The binder covers a largely nonpolar surface of an aspartyl protease from a candidate division KSB1 bacterium. This surface includes the loop bearing the Asp-Thr-Gly motif, an exposed strand with its adjoining turn, and a nearby hydrophobic patch. All structures and binding effects described here are computed, and none has been measured.

Target sequence: MQKSDRIDGRFAYGGVLLVPVELNGFGLRFMVDTGAAVCAISRKALDQVVAEPTVQKVTIAPIGTELVTASTLRIDDFVVGGKMQKNMLVTIVDLPPGFQLDGLLGMNFLGKYRFTIEPDTATLILRNIPLKKTK

Starting minibinder, 71 residues: SPFFFHSPLFIVVEGDRVLFITLKGEREVPKEDLYPALRETLEELGYPEEDIEKIIKRAKEMNIDEIAFRV

Predicted structure:
């Protein structure tokens, strides 16, 4: 396991793991959320990252039977530790005032890797998935 | 957490293509296949049949295949 695979985080808000993320070079704080299919960014944090975002509307099927419309955008450079994903789809959300959380790190990023959460050290580990062998 | 976007399925309509994003990955289909693919996706995600029927009905009522992209 390489040292660059480890992301030092911290637990906050009763047990959520917060990790540093860089979007287009701007340092942000994201909650690790394996229950989110798509990453999310707060409107407040988005203003720091993109001046004139190209926003598109999407339909979301949350738990239950209700459908909602949300706004998304593509982030050019999405970096966590030593791992980068380009052109990453991110949902725009509103967070309560005073909440020191810029977004959610979801499965469209995490699922690109073999990830591990070490709760005793508050560490996220991202390892590259081996190339699939073709028979 | 007092805020939640725990959403197992995103449906993105882009021109003549529809992208389904789930916790298991992405699936792209032609727009004319949107509703059969939505049903298959909801089944794979484990939604009860009663809920699938309600979701399909609501998706058609919302005309999600015709949602315009806005900047």
């Amino acid at each position: 396991m390489q040292k660059s695979d480890r992301i030092d985080g911290r637990f906050a808000y009763g047990g959520v793991l917060l990790v540093p993320v860089e979007l287009n070079g701007f340092g942000l704080r994201f909650m690790v959320d394996t229950g989110a299919a798509v990453c999310a960014i707060s409107r407040k944090a988005l203003d720091q990252v993109v001046a004139e975002p190209t926003v598109q509307k999407v339909t979301i099927a949350p738990i239950g039977t209700e459908l909602v419309t949300a706004s998304t955008l593509r982030i050019d450079d999405f970096v966590v530790g030593g791992k980068m994903q380009k052109n990453m789809l991110v949902t725009i959300v509103d967070l309560p005032p005073g909440f020191q959380l810029d977004g959610l790190l979801g499965m469209n990023f995490l699922g690109k890797y073999r990830f591990t959460i070490e709760p005793d050290t508050a560490t996220l580990i991202l390892r590259n998935i081996p190339l699939k062998k073709t028979k | 957490s007092p805020f939640f976007f725990h959403s197992p399925l995103f449906i993105v309509v882009e021109g003549d293509r529809v992208l389904f994003i789930t916790l298991k990955g992405e699936r792209e289909v032609p727009k004319e296949d949107l509703y059969p693919a939505l049903r298959e996706t909801l089944e794979e995600l484990g939604y009860p049949e009663e809920d699938i029927e309600k979701i399909i009905k609501r998706a058609k009522e919302m005309n999600i295949d015709e949602i315009a992209f806005r900047v």

Initially, the binder's first strand pairs with the target's strand at Thr59 and Ala61, while its second helix rests on the target's Thr65 and Leu67. Each variant mutates the current lead, beginning with this design.

## Leu9 to Asn

For Leu9 to Asn, the model expects binding to hold. In the binder's first strand, leucine packs against the target's Ala61 and forms a backbone hydrogen bond with it, whereas asparagine only grazes this area. Other contacts loosen too, but the binder's His6 gains a hydrogen bond to the target's Asp33, which may compensate. The lead is unchanged.

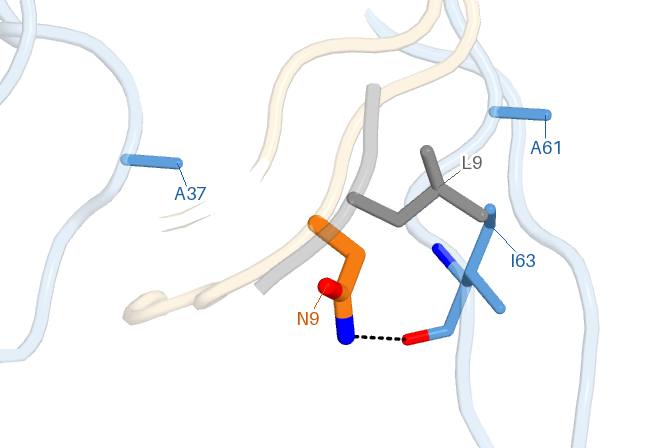
Leu9 to Asn near the target's Ala37, Ala61 and Ile63, with the old side chain gray, the new one orange and target residues blue. The close-ups each come from a single predicted structure, whose polar contacts are dashed; the description keeps to bonds found in a majority of the models.

## Leu23 to Ile

The predicted effect of Leu23 to Ile is stronger binding. This loop residue keeps its contacts with the target's Gly35, Ala37 and Met107 but leaves Ala36. The binder's Leu9 moves from the target's Ala61 to Pro62, and its His6 and Ser7 gain hydrogen bonds to the target's Asp33 and Pro62 backbone, respectively. The differently branched side chain may let this region settle more favorably. The variant becomes the current lead.

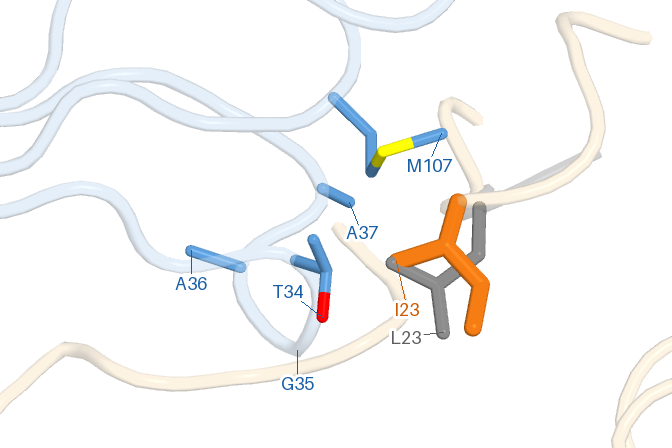
Leu23 to Ile beside the target's Gly35, Ala36, Ala37 and Met107.

## Phe10 to Ala

Our model suggests that Phe10 to Ala does not affect recognition of the target. From the first strand, the ring packs against the target's Ala37, Val38, Ala61 and Thr91, and alanine barely reaches that surface. The contacts do not explain why this loss is tolerated. Phe10 stays.

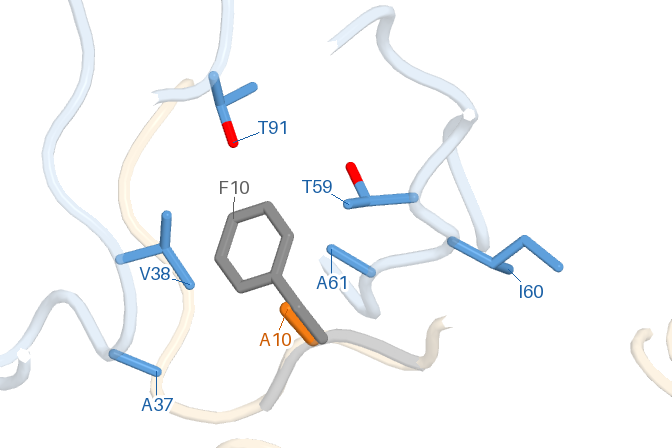
Phe10 to Ala among the target's Ala37, Val38, Ala61 and Thr91.

## Arg58 to Gln

The interaction between the target and the Arg58 to Gln variant is predicted to benefit. Arginine, in the second helix, simply lies against the target's Leu67. Glutamine retains that contact, adds Glu66, and hydrogen bonds to the backbone of Thr65 and Leu67. Its shorter, neutral amide can both donate and accept hydrogen bonds, which probably suits this exposed backbone. Gln58 is carried forward.

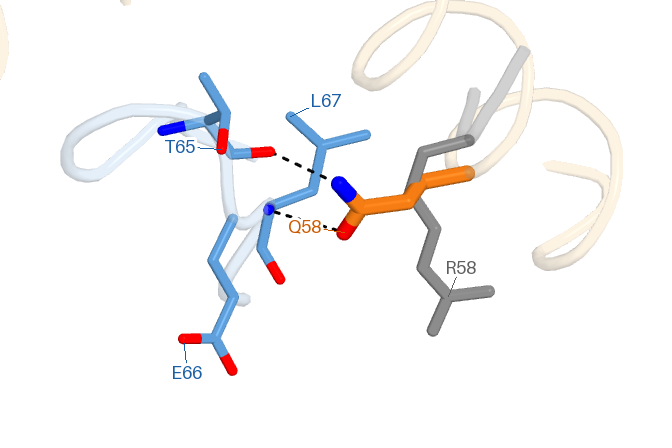
Arg58 to Gln next to the target's Thr65, Glu66 and Leu67.

## Val71 to Ile

Val71 to Ile gives a binder modelled to be about as tight as the current lead. The C-terminal valine packs on the target's Val55, while isoleucine only brushes Gln56, and the binder's Phe5 loses contact with the target's Ile63. A chain end is often mobile, so its packing may matter little. Val71 is retained.

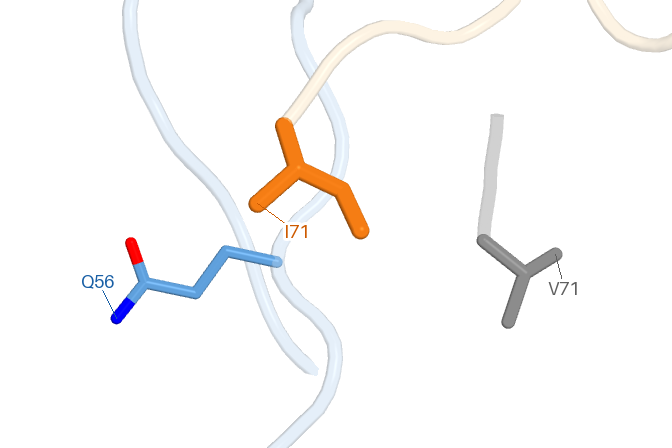
Val71 to Ile near the target's Gln56, with the old binder laid onto the new pose.

## Phe69 to Gly

For Phe69 to Gly, the model expects binding to rise. Phenylalanine, in the C-terminal loop, packs against the target's Val58 and Ile60. With the ring gone, the binder's Gly69 and Arg70 form backbone hydrogen bonds with that Val58, although its Phe5 leaves the target's Ile63. Glycine's small size and flexibility plausibly let the tail approach the strand edge. This variant takes the lead.

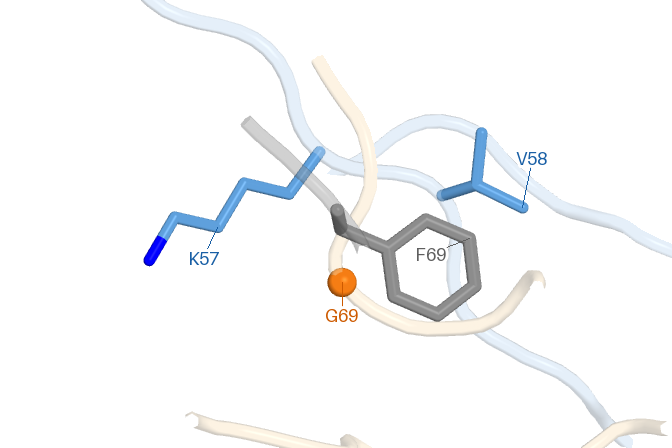
Phe69 to Gly beside the target's Lys57 and Val58, with the old binder laid onto the new pose.

## Val12 to Leu

Val12 to Leu is expected to strengthen binding. In the first strand, valine packs on the target's Thr59. The longer leucine also reaches Lys57, probably lying along the nonpolar part of that side chain, and the binder's Phe10 gains packing on the target's Ala37. Leu12 joins the lead.

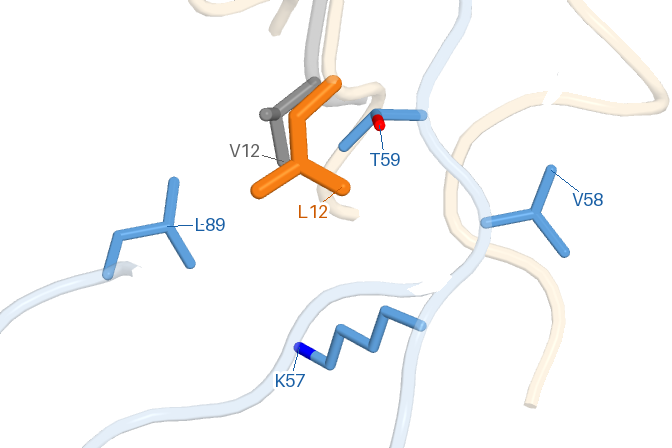
Val12 to Leu among the target's Lys57, Val58, Thr59 and Leu89.

## Phe10 to Ala in the Leu12 background

Our model suggests that Phe10 to Ala leaves recognition much the same in this background too. Packing against the target's Ala37, Val38, Ala61 and Thr91 again dwindles to glancing contact or none. The repeated result implies that a well-packed ring need not be essential. The lead keeps Phe10.

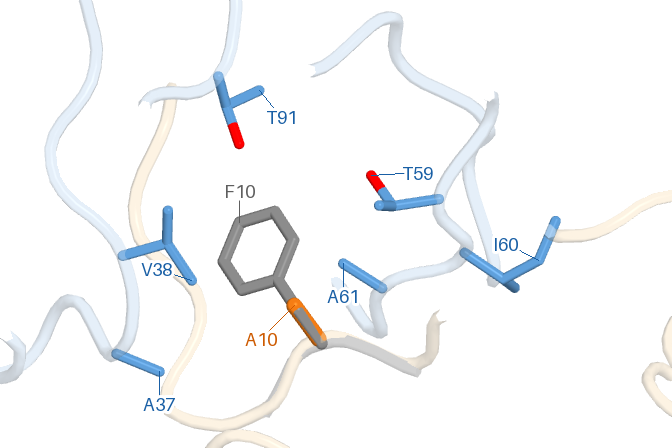
Phe10 to Ala facing the target's Ala37, Val38, Ala61 and Thr91.

## Tyr47 to His

The interaction with the Tyr47 to His variant is predicted to suffer greatly. This loop tyrosine only skims the target's Pro62 and Gly64, and histidine skims Gly64 alone. The larger changes lie elsewhere in the binder: His6 loses its hydrogen bond to the target's Asp33, Ser7 and Leu9 leave the target's Pro62, and new contacts form nearby. Tyrosine may therefore help position the N-terminal segment. The mutation is discarded.

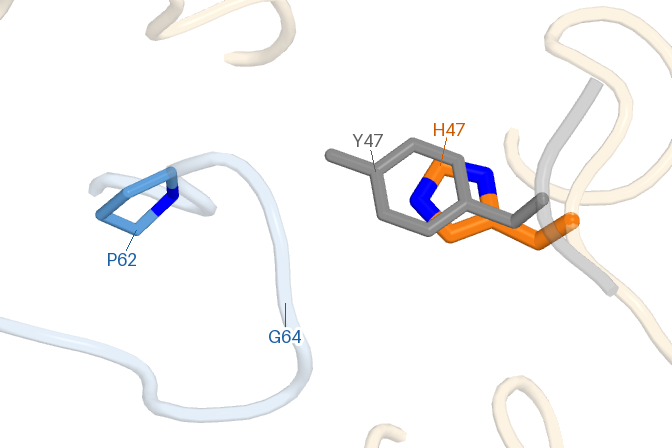
Tyr47 to His near the target's Pro62 and Gly64.

## Leu9 to Glu and Asp51 to His

Together, Leu9 to Glu and Asp51 to His yield a binder predicted to be far looser than the current lead. Position 9 still packs on the target's Pro62, and position 51, in the second helix, on its Thr65. However, the binder's tail loses its backbone bonds to the target's Val58 and its packing on Val55. A charge against proline could be unfavorable, but neither mutation is tested alone, so the cause is unresolved. Neither is kept.

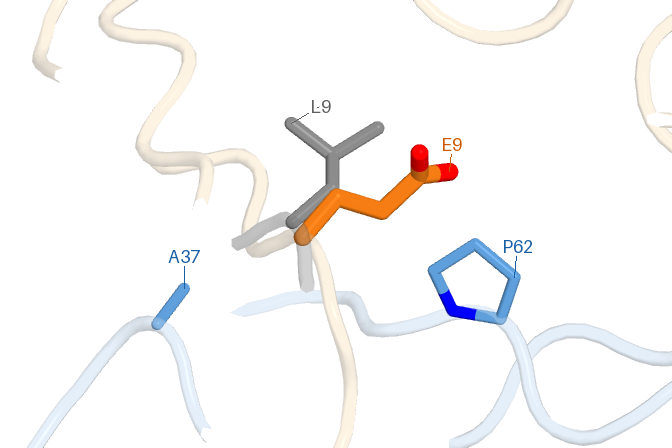
Leu9 to Glu beside the target's Ala37 and Pro62.

## Ala59 to Leu

For Ala59 to Leu, the model expects binding to stay level. Alanine in the second helix hardly reaches the target's Leu67, whereas leucine packs on both Leu67 and Ile60. The binder's Met62 and Ile67 also gain packing, but its Ile64 leaves the target's Ile60 and its tail loses the backbone bonds to Val58. Gains and losses appear to cancel, and the lead keeps Ala59.

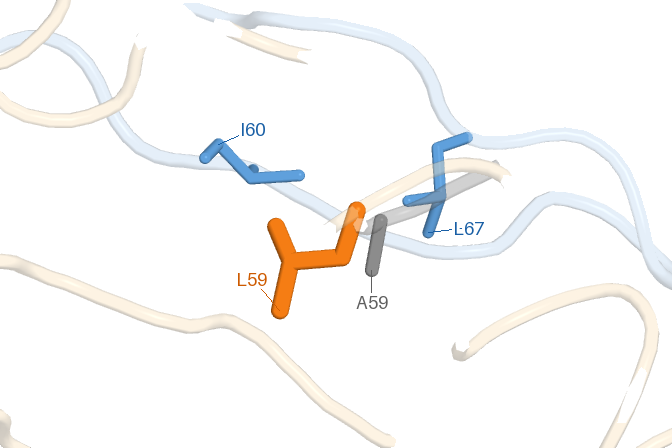
Ala59 to Leu against the target's Ile60 and Leu67.

## Ile11 to Phe

The predicted effect of Ile11 to Phe is weaker binding. Both residues pack on the target's Ile60 and form a backbone hydrogen bond with it, so the contacts offer no explanation. Isoleucine favors strand geometry and may fit this paired position better than a bulky ring. Ile11 remains.

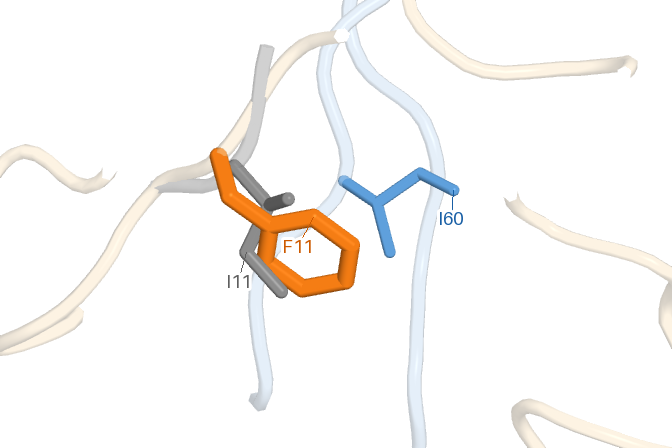
Ile11 to Phe next to the target's Ile60.

## Ile55 to Asn

Our model suggests that Ile55 to Asn severely hinders recognition. Isoleucine packs from the second helix onto the target's Thr65 and Leu67, which asparagine scarcely contacts. The binder's Asp51 also loses its packing on that Thr65, and Gln58 its hydrogen bond to it. A nonpolar side chain here probably seats the helix and supports its neighbors. The mutation is dropped.

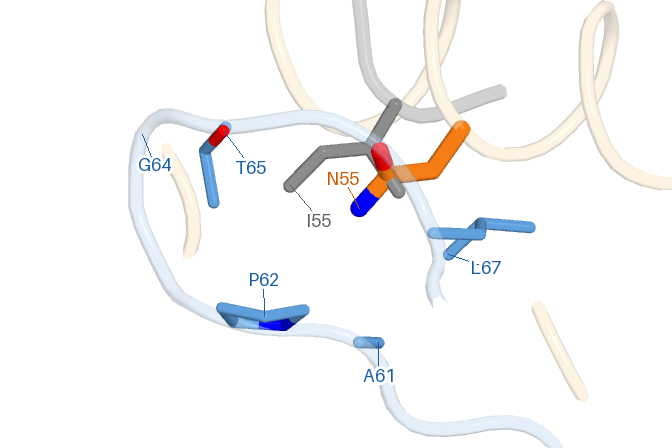
Ile55 to Asn near the target's Pro62, Thr65 and Leu67.

## Phe4 to Pro and His6 to Ser

The interaction is predicted to benefit from Phe4 to Pro combined with His6 to Ser, both in the N-terminal loop. Phenylalanine packs on the target's Leu95 and Pro96, while proline only grazes Ile63. Serine keeps histidine's hydrogen bond to the target's Asp33 but gives up its contacts with Gly35. The binder's Phe3 gains packing on the target's Met31 and Leu101, suggesting that the reshaped loop fits that patch better. The mutations cannot be credited separately, and both are carried forward.

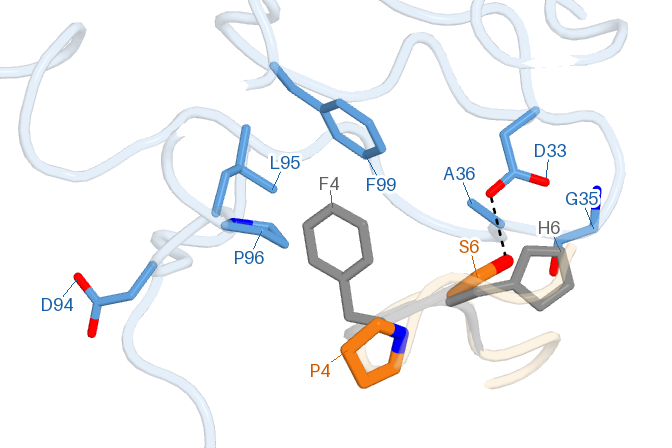
Phe4 to Pro and His6 to Ser near the target's Asp33, Gly35, Leu95 and Pro96.

## Leu9 to Ile

With Leu9 to Ile, the binder is modelled as looser than the current lead. Both side chains pack on the target's Pro62, and the second helix even gains contacts, so packing does not account for the decline. Since asparagine is tolerated here in the starting design, shape may matter more than hydrophobicity, with branching next to the backbone a possible drawback. Leu9 stays.

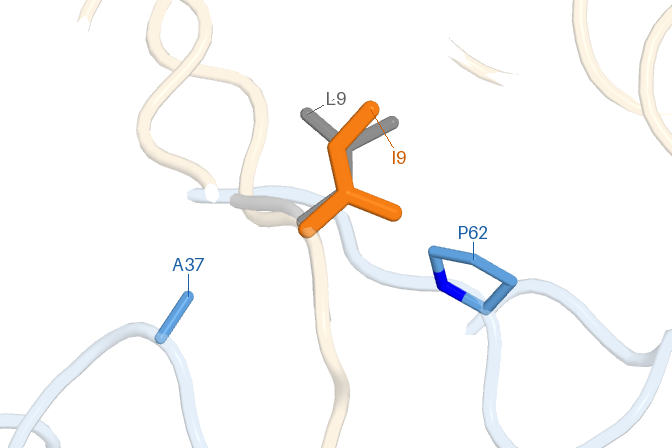
Leu9 to Ile beside the target's Ala37 and Pro62.

## Ser1 to Lys

For Ser1 to Lys, the model expects little change in binding. The N-terminal serine hydrogen bonds to the target's Asp33, whereas lysine finds no stable partner, and the binder's Phe3 loses contact with the target's Leu101. The terminal bond seems dispensable, perhaps because the binder's Ser6 also engages Asp33. The lead is unchanged.

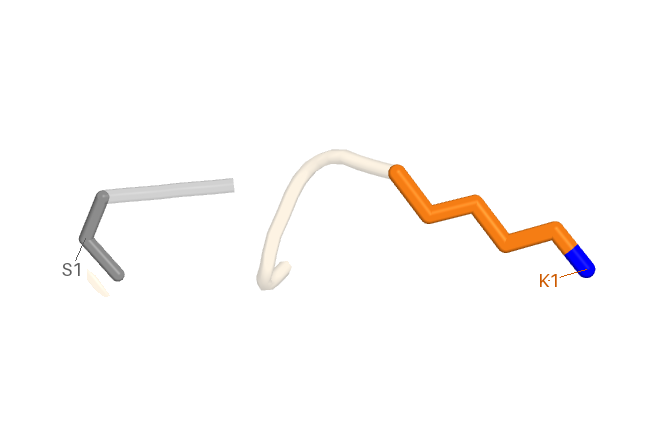
Ser1 to Lys, with the old binder laid onto the new pose and no target residue close enough to draw.

## The resulting design and the target's preferences

The best design carries Phe4 to Pro, His6 to Ser, Val12 to Leu, Leu23 to Ile, Arg58 to Gln and Phe69 to Gly. It is predicted to bind far better than the starting design, and its interface is modelled with confidence.

Final sequence: SPFPFSSPLFILVEGDRVLFITIKGEREVPKEDLYPALRETLEELGYPEEDIEKIIKQAKEMNIDEIAGRV

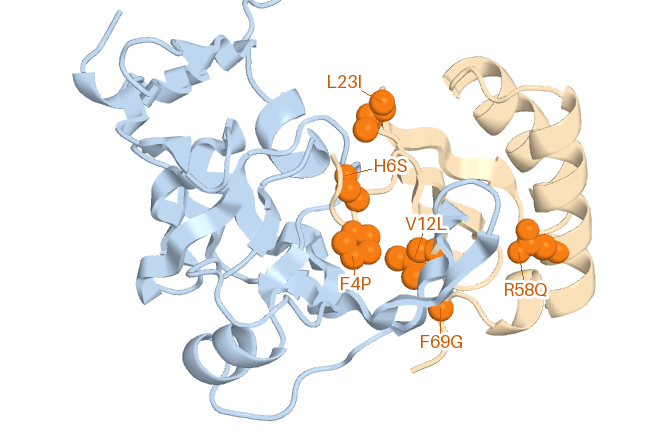
The final complex, with the target pale blue, the binder pale orange and side chains that differ from the start as orange spheres.

The predictions favor a binder that pairs with the target's exposed strand, using Ile11 opposite the target's Ile60 and a small Gly69 beside its Val58. They favor aliphatic side chains at binder position 12 against Lys57 and Thr59, at position 23 against Gly35, Ala37 and Met107, and at position 55 against Thr65 and Leu67. A neutral amide at binder position 58 suits the target backbone there. In the N-terminal loop, the favored Pro4 and Ser6 pair places a hydroxyl at the target's Asp33 and leaves the binder's Phe3 on the patch formed by Met31, Leu95, Pro96, Phe99, Leu101 and Leu104.

Binder positions 1, 10, 59 and 71 appear tolerant of the substitutions tried. The predictions argue against Phe at 11, Ile at 9 and, most strongly, Asn at 55, the Glu9 and His51 combination, and His in place of Tyr47, despite that tyrosine's slight contact with the target.